Our target is a bacterial protein of the nuclear transport factor 2 family. Its site consists largely of strands, flanked by helices and loops, and a 66-residue minibinder pairs its own strands with them.

Here is the target: MRVLLVALFFLTITDVSSAQAVSSGFQTEITAFNRRLEDATKRMNNADVMSLWADEGISLLPSTNPLVGKAAIAAFLDRVTAQLQNAKMEKFELQCSPAEGDGNWASEWCDEHQVVSLPGGKPPFDGRGGVPDLLCRWMS

And here is the starting binder: MPRIRVEVDSDDPEAAREDAEILEEILRRYLDDPDAELILRVGPGNNVIRDARGRIVAMVNLAGER

Here is the predicted structure of the unmutated complex.
Amino acid sequence: MRVLLVALFFLTITDVSSAQAVSSGFQTEITAFNRRLEDATKRMNNADVMSLWADEGISLLPSTNPLVGKAAIAAFLDRVTAQLQNAKMEKFELQCSPAEGDGNWASEWCDEHQVVSLPGGKPPFDGRGGVPDLLCRWMS
Amino acid sequence: MPRIRVEVDSDDPEAAREDAEILEEILRRYLDDPDAELILRVGPGNNVIRDARGRIVAMVNLAGER
């Protein structure tokens, strides 16, 4: 089935291929997965966050070399949470586009909203952006 | 050979294209299907790429503001 669909794309015109909406079943799984990611991140539980990553996952940040593999990503998250000692994440919310891809892959992009209360009477951090990237950017 | 294209929808398309090229290269190494063809759309904010089980394979931060 999938091979025939790929052949049709090559017979029409150059560069007409585009990502397609994932199946409704897969979208439901992605939505549930995003809720798990929200919960683990809000609790600042790096082990639970990393359990949601593939073993050879990659994190691409604008100011660093790529972080490749769970060990590199986990080390980065540990540095971020160490800089936030005694902070509390009051809110972590994801609002994501409908996922697009095929049966093997999916892509979405998300607006993130996080609110982190800080010790010592400091004003809370209230920001948007990528999970841990916003926290790291704020602390540097 | 796998054919992966990352399409960029960003206010900083040069930086996004550089990150997209790295993502394309790494996804080629991750795929175990040499005939795969995949188009991923990358937009502003945090882009999350997943495998068929929903696990995060890549997270690409294309923040429009720094």

Every structure and every effect on binding here is computed, not measured. We compare each variant with the reference, the best design so far, and carry its substitutions forward only if it ranks higher. I label target residues as such; all others are the binder's.

We begin with E18R, in the binder's helix, where the glutamate has no lasting contact with the target. The prediction is that this leaves the binder holding about as tightly. The arginine finds no steady partner either, which may be why reversing the charge matters so little.

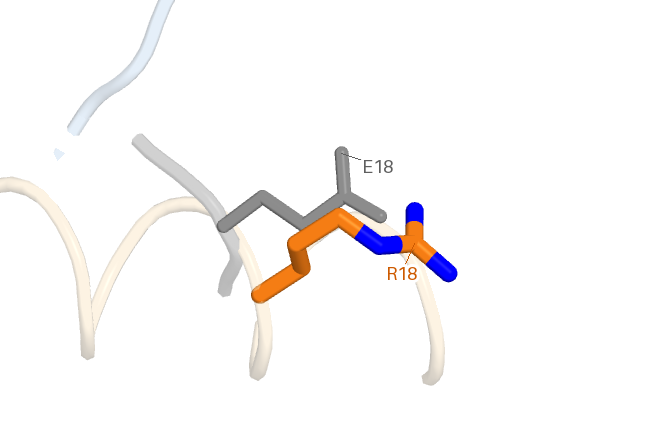
E18R is overlaid with the old side chain gray and the new one orange; target residues, blue in other close-ups, are too distant to draw. Here and below, any dashes link polar atoms that lie close in one sampled model; the discussion ignores those that don't recur across predictions.

Next is L31S, in the loop after the helix, where the leucine rests against target W105. Once it is made, the binder is expected to grip far more tightly, and this becomes the reference. The serine has no steady contact, but D19 and L23 now reach target L60, and D32 hydrogen-bonds to target N104. Perhaps a small, polar loop residue lets the helix settle better.

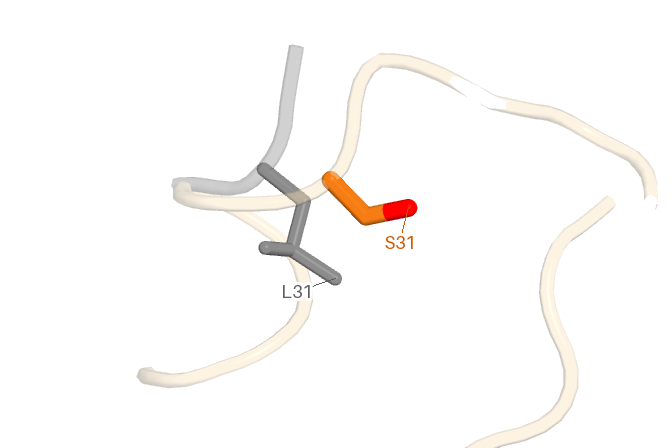
L31S is shown with the old binder laid onto the new pose and no target residue near enough to draw.

Now take R50D with D51A, in the third strand. R50 touches target I30, hydrogen-bonds to target N34, pairs backbones with target A106 and forms a salt bridge with target E108; D51 only grazes the target. The predicted grip loosens drastically, and no reliable pose emerges. An aspartate facing target E108 would plausibly repel it, though we cannot separate the two substitutions.

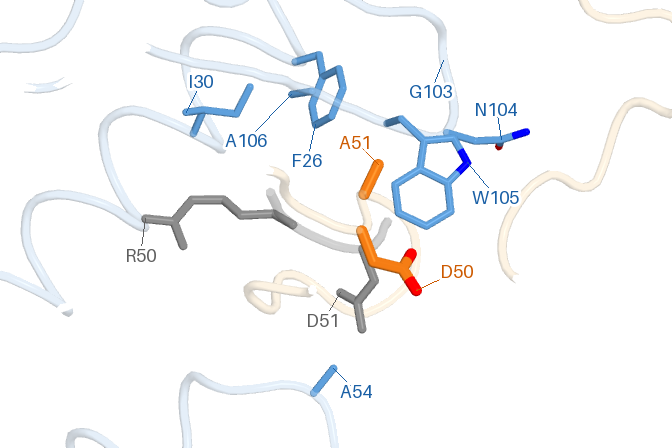
R50D and D51A appear with target residues including I30, N104, W105 and A106.

G45W replaces a loop glycine that has no stable target contact. It probably leaves the binder holding less tightly, according to the model. The tryptophan lies against target W109, C110 and D111, but R41 loses its salt bridge to target E100. The loop may need glycine's flexibility more than the added surface.

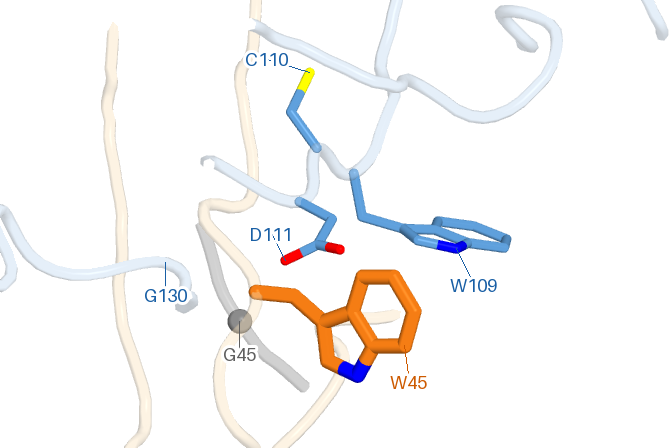
G45W sits beside target W109, C110, D111 and G130.

What about D51H alone? The aspartate merely brushes target F26, A54, N104 and W105. With histidine there, the binder is predicted to grip far more loosely, and it has no dependable placement. Such light contacts don't explain that; the aspartate may instead support the binder's adjoining turn.

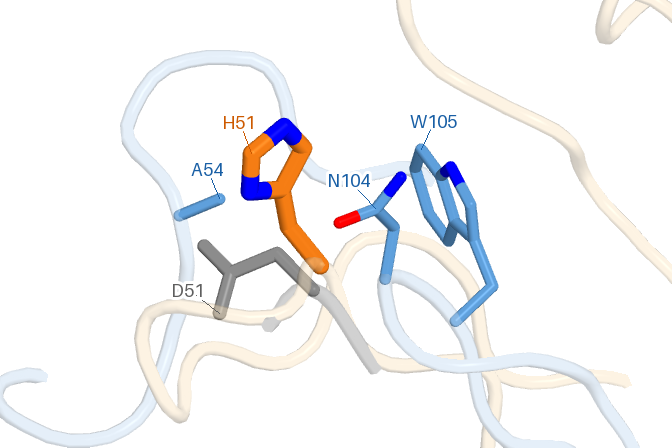
D51H is drawn with target A54, N104 and W105.

R41Y, V57Y and N61V all fall in strands. R41 touches target A19 and bridges to target E100, while V57 and N61 pair backbones with target I58 and L60. This variant's computed grip loosens sharply. Without a trustworthy pose, we can only suspect the removed charge or disturbed strand pairing.

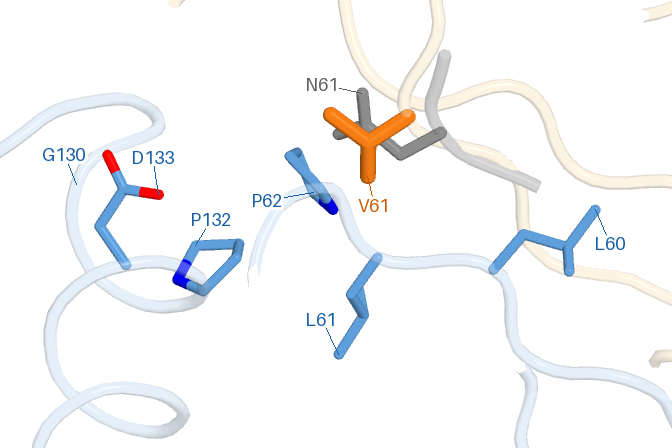
N61V is shown among target residues including L60, P62 and D133.

Now consider R29H, G45I and G54I. In the helix, R29 forms a salt bridge with target E56; G45 has no steady partner; and G54, in the fourth strand, skims target F26 and F33. Together they are predicted to leave binding much weaker, with no convincing pose. Branched isoleucines may resist backbone shapes that glycine allows, though removing the arginine could also matter.

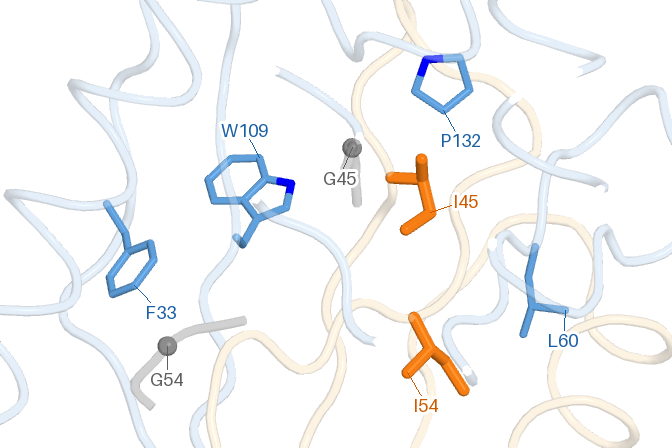
G54I and G45I are laid onto the earlier pose, with target F33, L60, W109 and P132.

Next come N47L, M59V and N61S. N47, in the third strand, leans on target W109. In the fourth, M59 meets target W53 and pairs with the backbone of target I58 and L60, and N61 also pairs with target L60. Once these are made, the expected grip is far looser. Those backbone bonds survive, and L47 adds target S107, but the second strand loses contacts with target S18, A19 and W105. Valine may fill the space beside target W53 less well than the longer methionine.

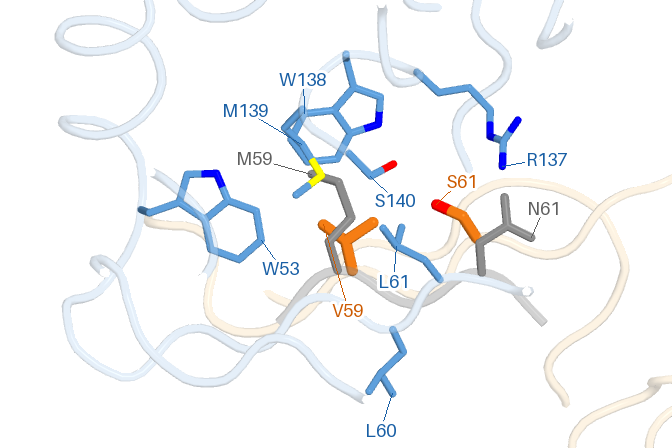
M59V and N61S appear with target residues including W53, L60 and L61.

D32Y and G64T alter loops, where D32 hydrogen-bonds to target N104 and G64 grazes target P62. The modelled grip loosens greatly. Y32 lies against target E56, T64 has no lasting contact, and D19 and I22 leave target L60. A displaced helix could be the cost, from either substitution.

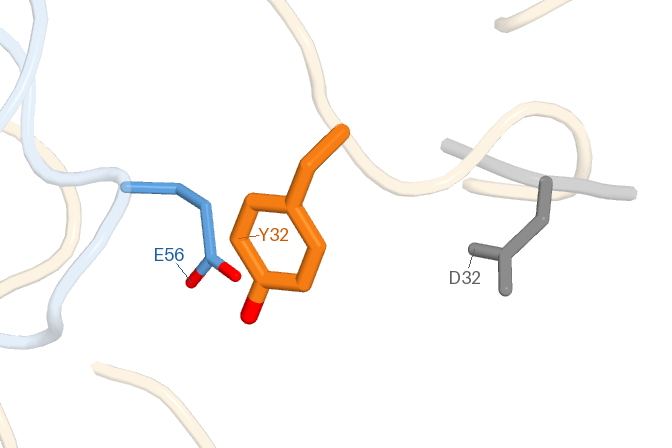
D32Y is shown near target E56, with the old binder laid onto the new pose.

R50Y changes only the arginine that engages target I30, N34, A106 and E108. It probably leaves the binder holding far less tightly, the model says. Tyrosine keeps all those partners, adds target F33 and even hydrogen-bonds to target E108, but it cannot form the salt bridge. As with the variant containing R50D, this suggests that positive charge matters here.

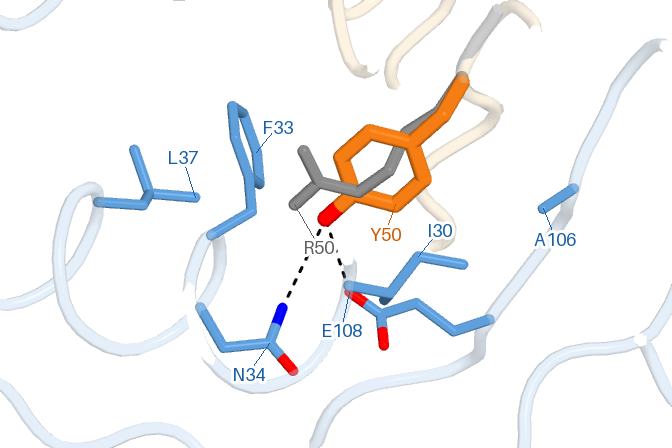
R50Y is surrounded by target I30, F33, N34, L37, A106 and E108.

Next door, I49L replaces a residue in glancing contact with target W105, A106 and S107. With it, the binder is predicted to grip about as tightly as the reference, so I49 stays. Leucine sits more fully against target W105 and S107, while L40 loses target W105, so gains and losses may cancel.

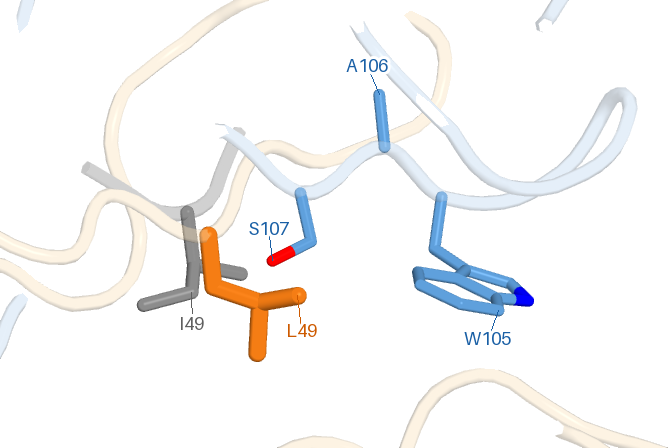
I49L lies beside target W105, A106 and S107.

Now we pair Y30I with N47R. Y30, in the helix, rests on target W105 and makes a backbone hydrogen bond to target N104; N47 touches target W109. The computed grip loosens by a wide margin. Both new residues keep their tryptophan contacts, and R47 hydrogen-bonds to target S107. But position 30 loses its bond and R41 its salt bridge, which may outweigh the gain.

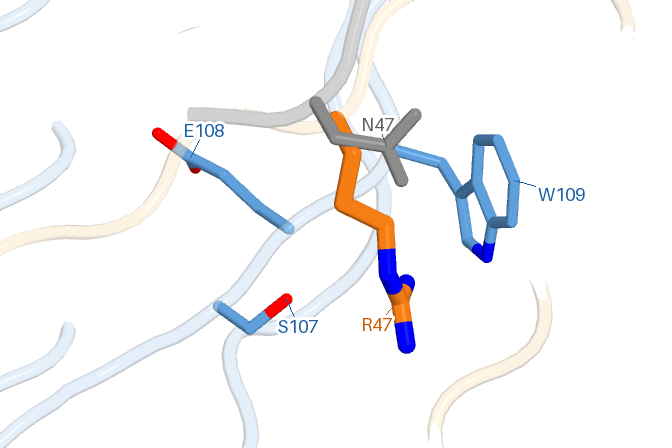
N47R is drawn with target S107, E108 and W109.

E18R returns, this time with N46I. E18 has no steady partner, while N46, in the third strand, pairs backbones with target C110 and hydrogen-bonds to target E112. The pair is predicted to leave the binder holding more tightly, and both enter the reference. I46 keeps the pairing and lies against target E112, while R18 and I22 reach target P66. Isoleucine suits a strand, and E18R alone changed little, but that was before L31S, so neither earns sole credit.

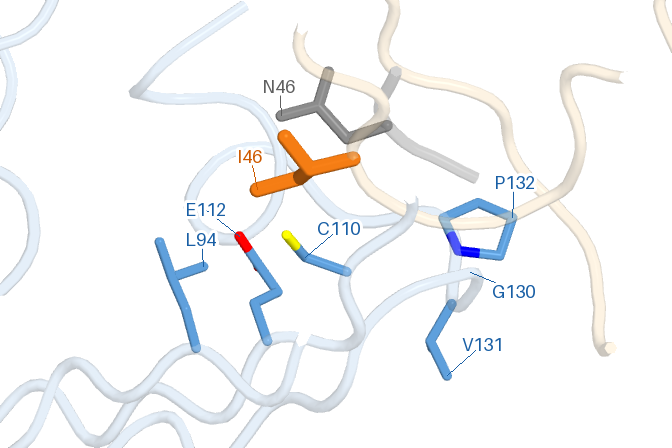
N46I appears with target residues including L94, C110, E112 and P132.

From there we try R18E, D19N and V60F. R18 touches target P66, and both D19 in the helix and V60 in the fourth strand touch target L60. Once these are made, the binder is expected to grip more loosely. N19 and F60 still meet target L60, but E18 has no steady contact, and I22 and L23 shed contacts too. The helix seems less well seated.

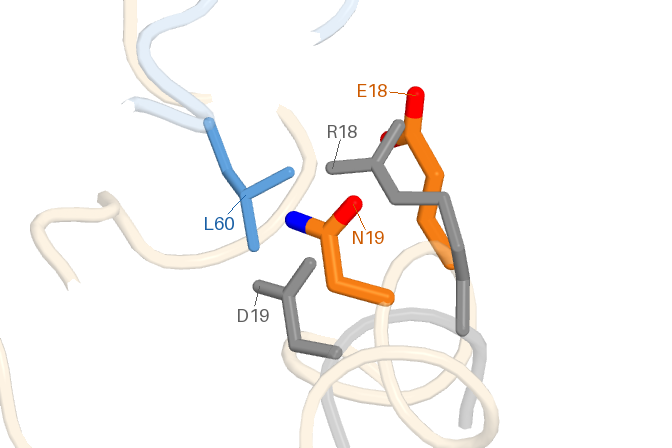
R18E and D19N are shown near target L60, with the old binder laid onto the new pose.

Consider I22R, I46N and M59V. I22, in the helix, nestles among target I58, L60 and P66; I46 meets target C110 and E112; M59 rests on target W53. The predicted grip loosens severely. The pose shifts and R22 finds no stable partner, although N46 and V59 keep their backbone pairing. A charge probably suits that nonpolar patch poorly, but any of the three could contribute.

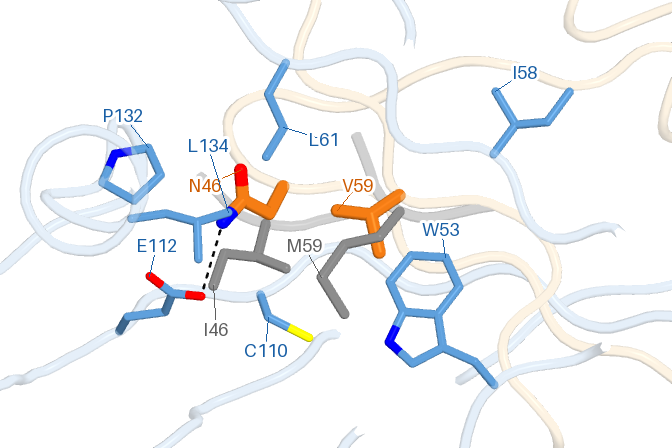
I46N and M59V appear with target residues including W53, I58, C110 and P132.

M59V, beside target W53, now joins G43V and P44D. In their loop, G43 brushes target W109, while P44 lies against it and bonds to it through the backbone. The model suggests this leaves binding far weaker. V43 touches target W109, D44 keeps only the hydrogen bond, and V59 keeps its partners, while the helix leaves target P66. Losing proline's rigidity may hurt, as may shortening the methionine.

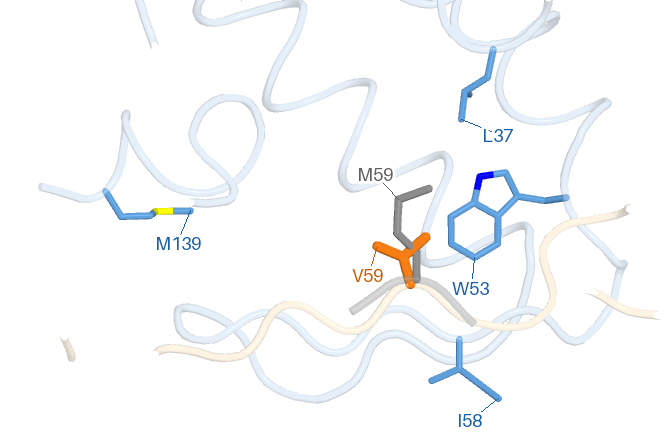
M59V is drawn with target L37, W53, I58 and M139.

Next, N47L comes with I56V. N47 touches target W109; I56, in the fourth strand, lies against target L52 and W53 and pairs backbones with target L52 and A54. With both made, the modelled grip is looser than the reference's. L47 still meets target W109, and V56 keeps the backbone bonds but loses the packing against target L52. That missing methyl group may count, though it isn't tested alone.

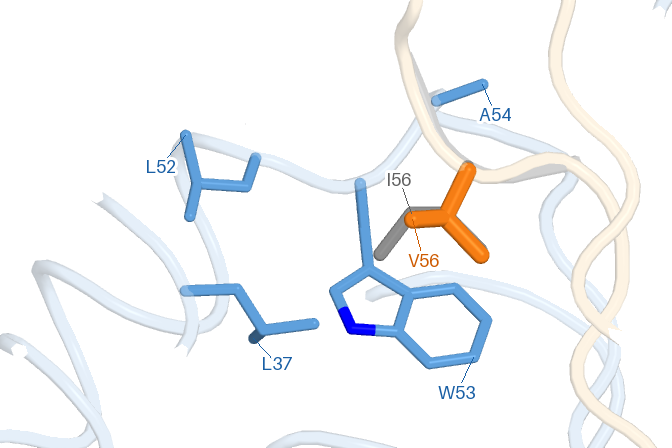
I56V sits among target L37, L52, W53 and A54.

Now take I22L with N61E. I22 contacts target I58, L60 and P66, and N61 pairs with the backbone of target L60. The computed grip loosens dramatically. L22 retains only target L60, and E61, though still paired, brings its negative charge near target D133. Poorer fit and repulsion are both plausible causes.

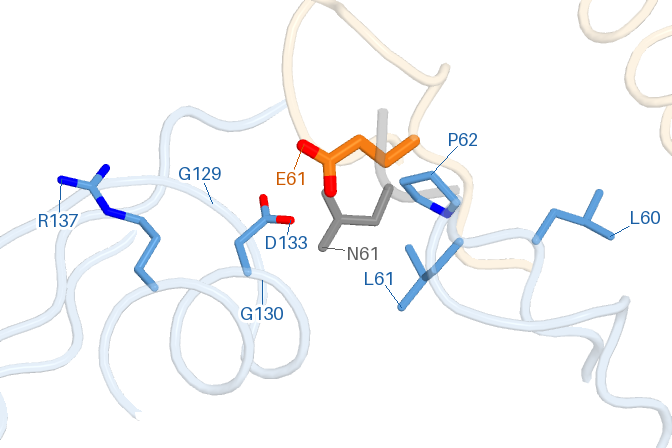
N61E is shown with target residues including L60, P62, D133 and R137.

Then we have A15L, D32S and A63P. Neither A15 in the helix nor A63 in a loop has a steady contact, while D32 bonds through its backbone to target D102, putting two acids close together. These substitutions are predicted to leave the binder holding more tightly, and all are kept. L15 and P63 both settle against target P62, and S32 adds a hydrogen bond to target D102. Added nonpolar contact and relief of repulsion may both help.

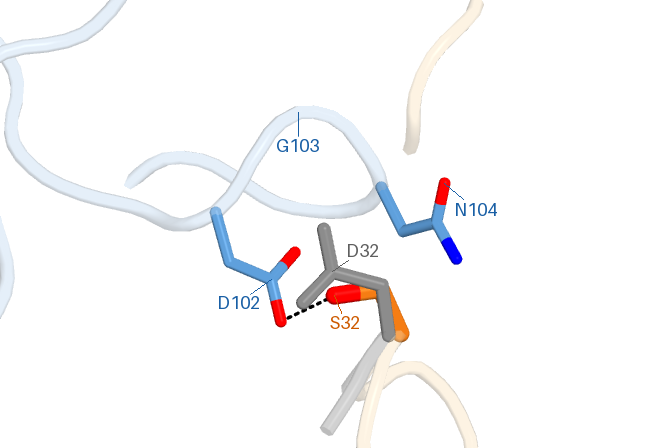
D32S appears beside target D102, G103 and N104.

That variant is the best overall. It carries A15L, E18R, L31S, D32S, N46I and A63P, its interface is modelled with confidence, and it is predicted to bind far more tightly than the start.

Here is its sequence: MPRIRVEVDSDDPELARRDAEILEEILRRYSSDPDAELILRVGPGINVIRDARGRIVAMVNLPGER

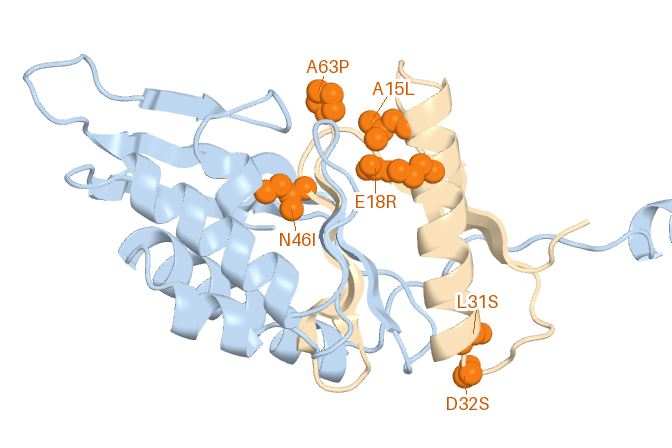
The whole final complex has the target in pale blue, the binder in pale orange and the side chains that differ from the start as orange spheres.

So what does this target want? The predictions favor strand pairing along two edges: binder positions 46, 48 and 50 with target C110, E108 and A106, and positions 57, 59 and 61 with target I58 and L60. On that frame, single substitutions give the clearest preferences: arginine at 50 facing target E108, aspartate at 51, glycine at 45, and serine over leucine at 31.

With less certainty, because these changes come in groups, the predictions favor isoleucine at 22, 46 and 56, methionine at 59 against target W53, and asparagine at 47 and 61. They also lean toward arginine at 18, a small neutral hydrogen-bonding residue at 32, and nonpolar side chains at 15 and 63 around target P62. They disfavor acids beside target D102 or D133, bulk in place of the loop glycine at 45, shortened nonpolar anchors, and trading the salt bridge at 50 for extra packing.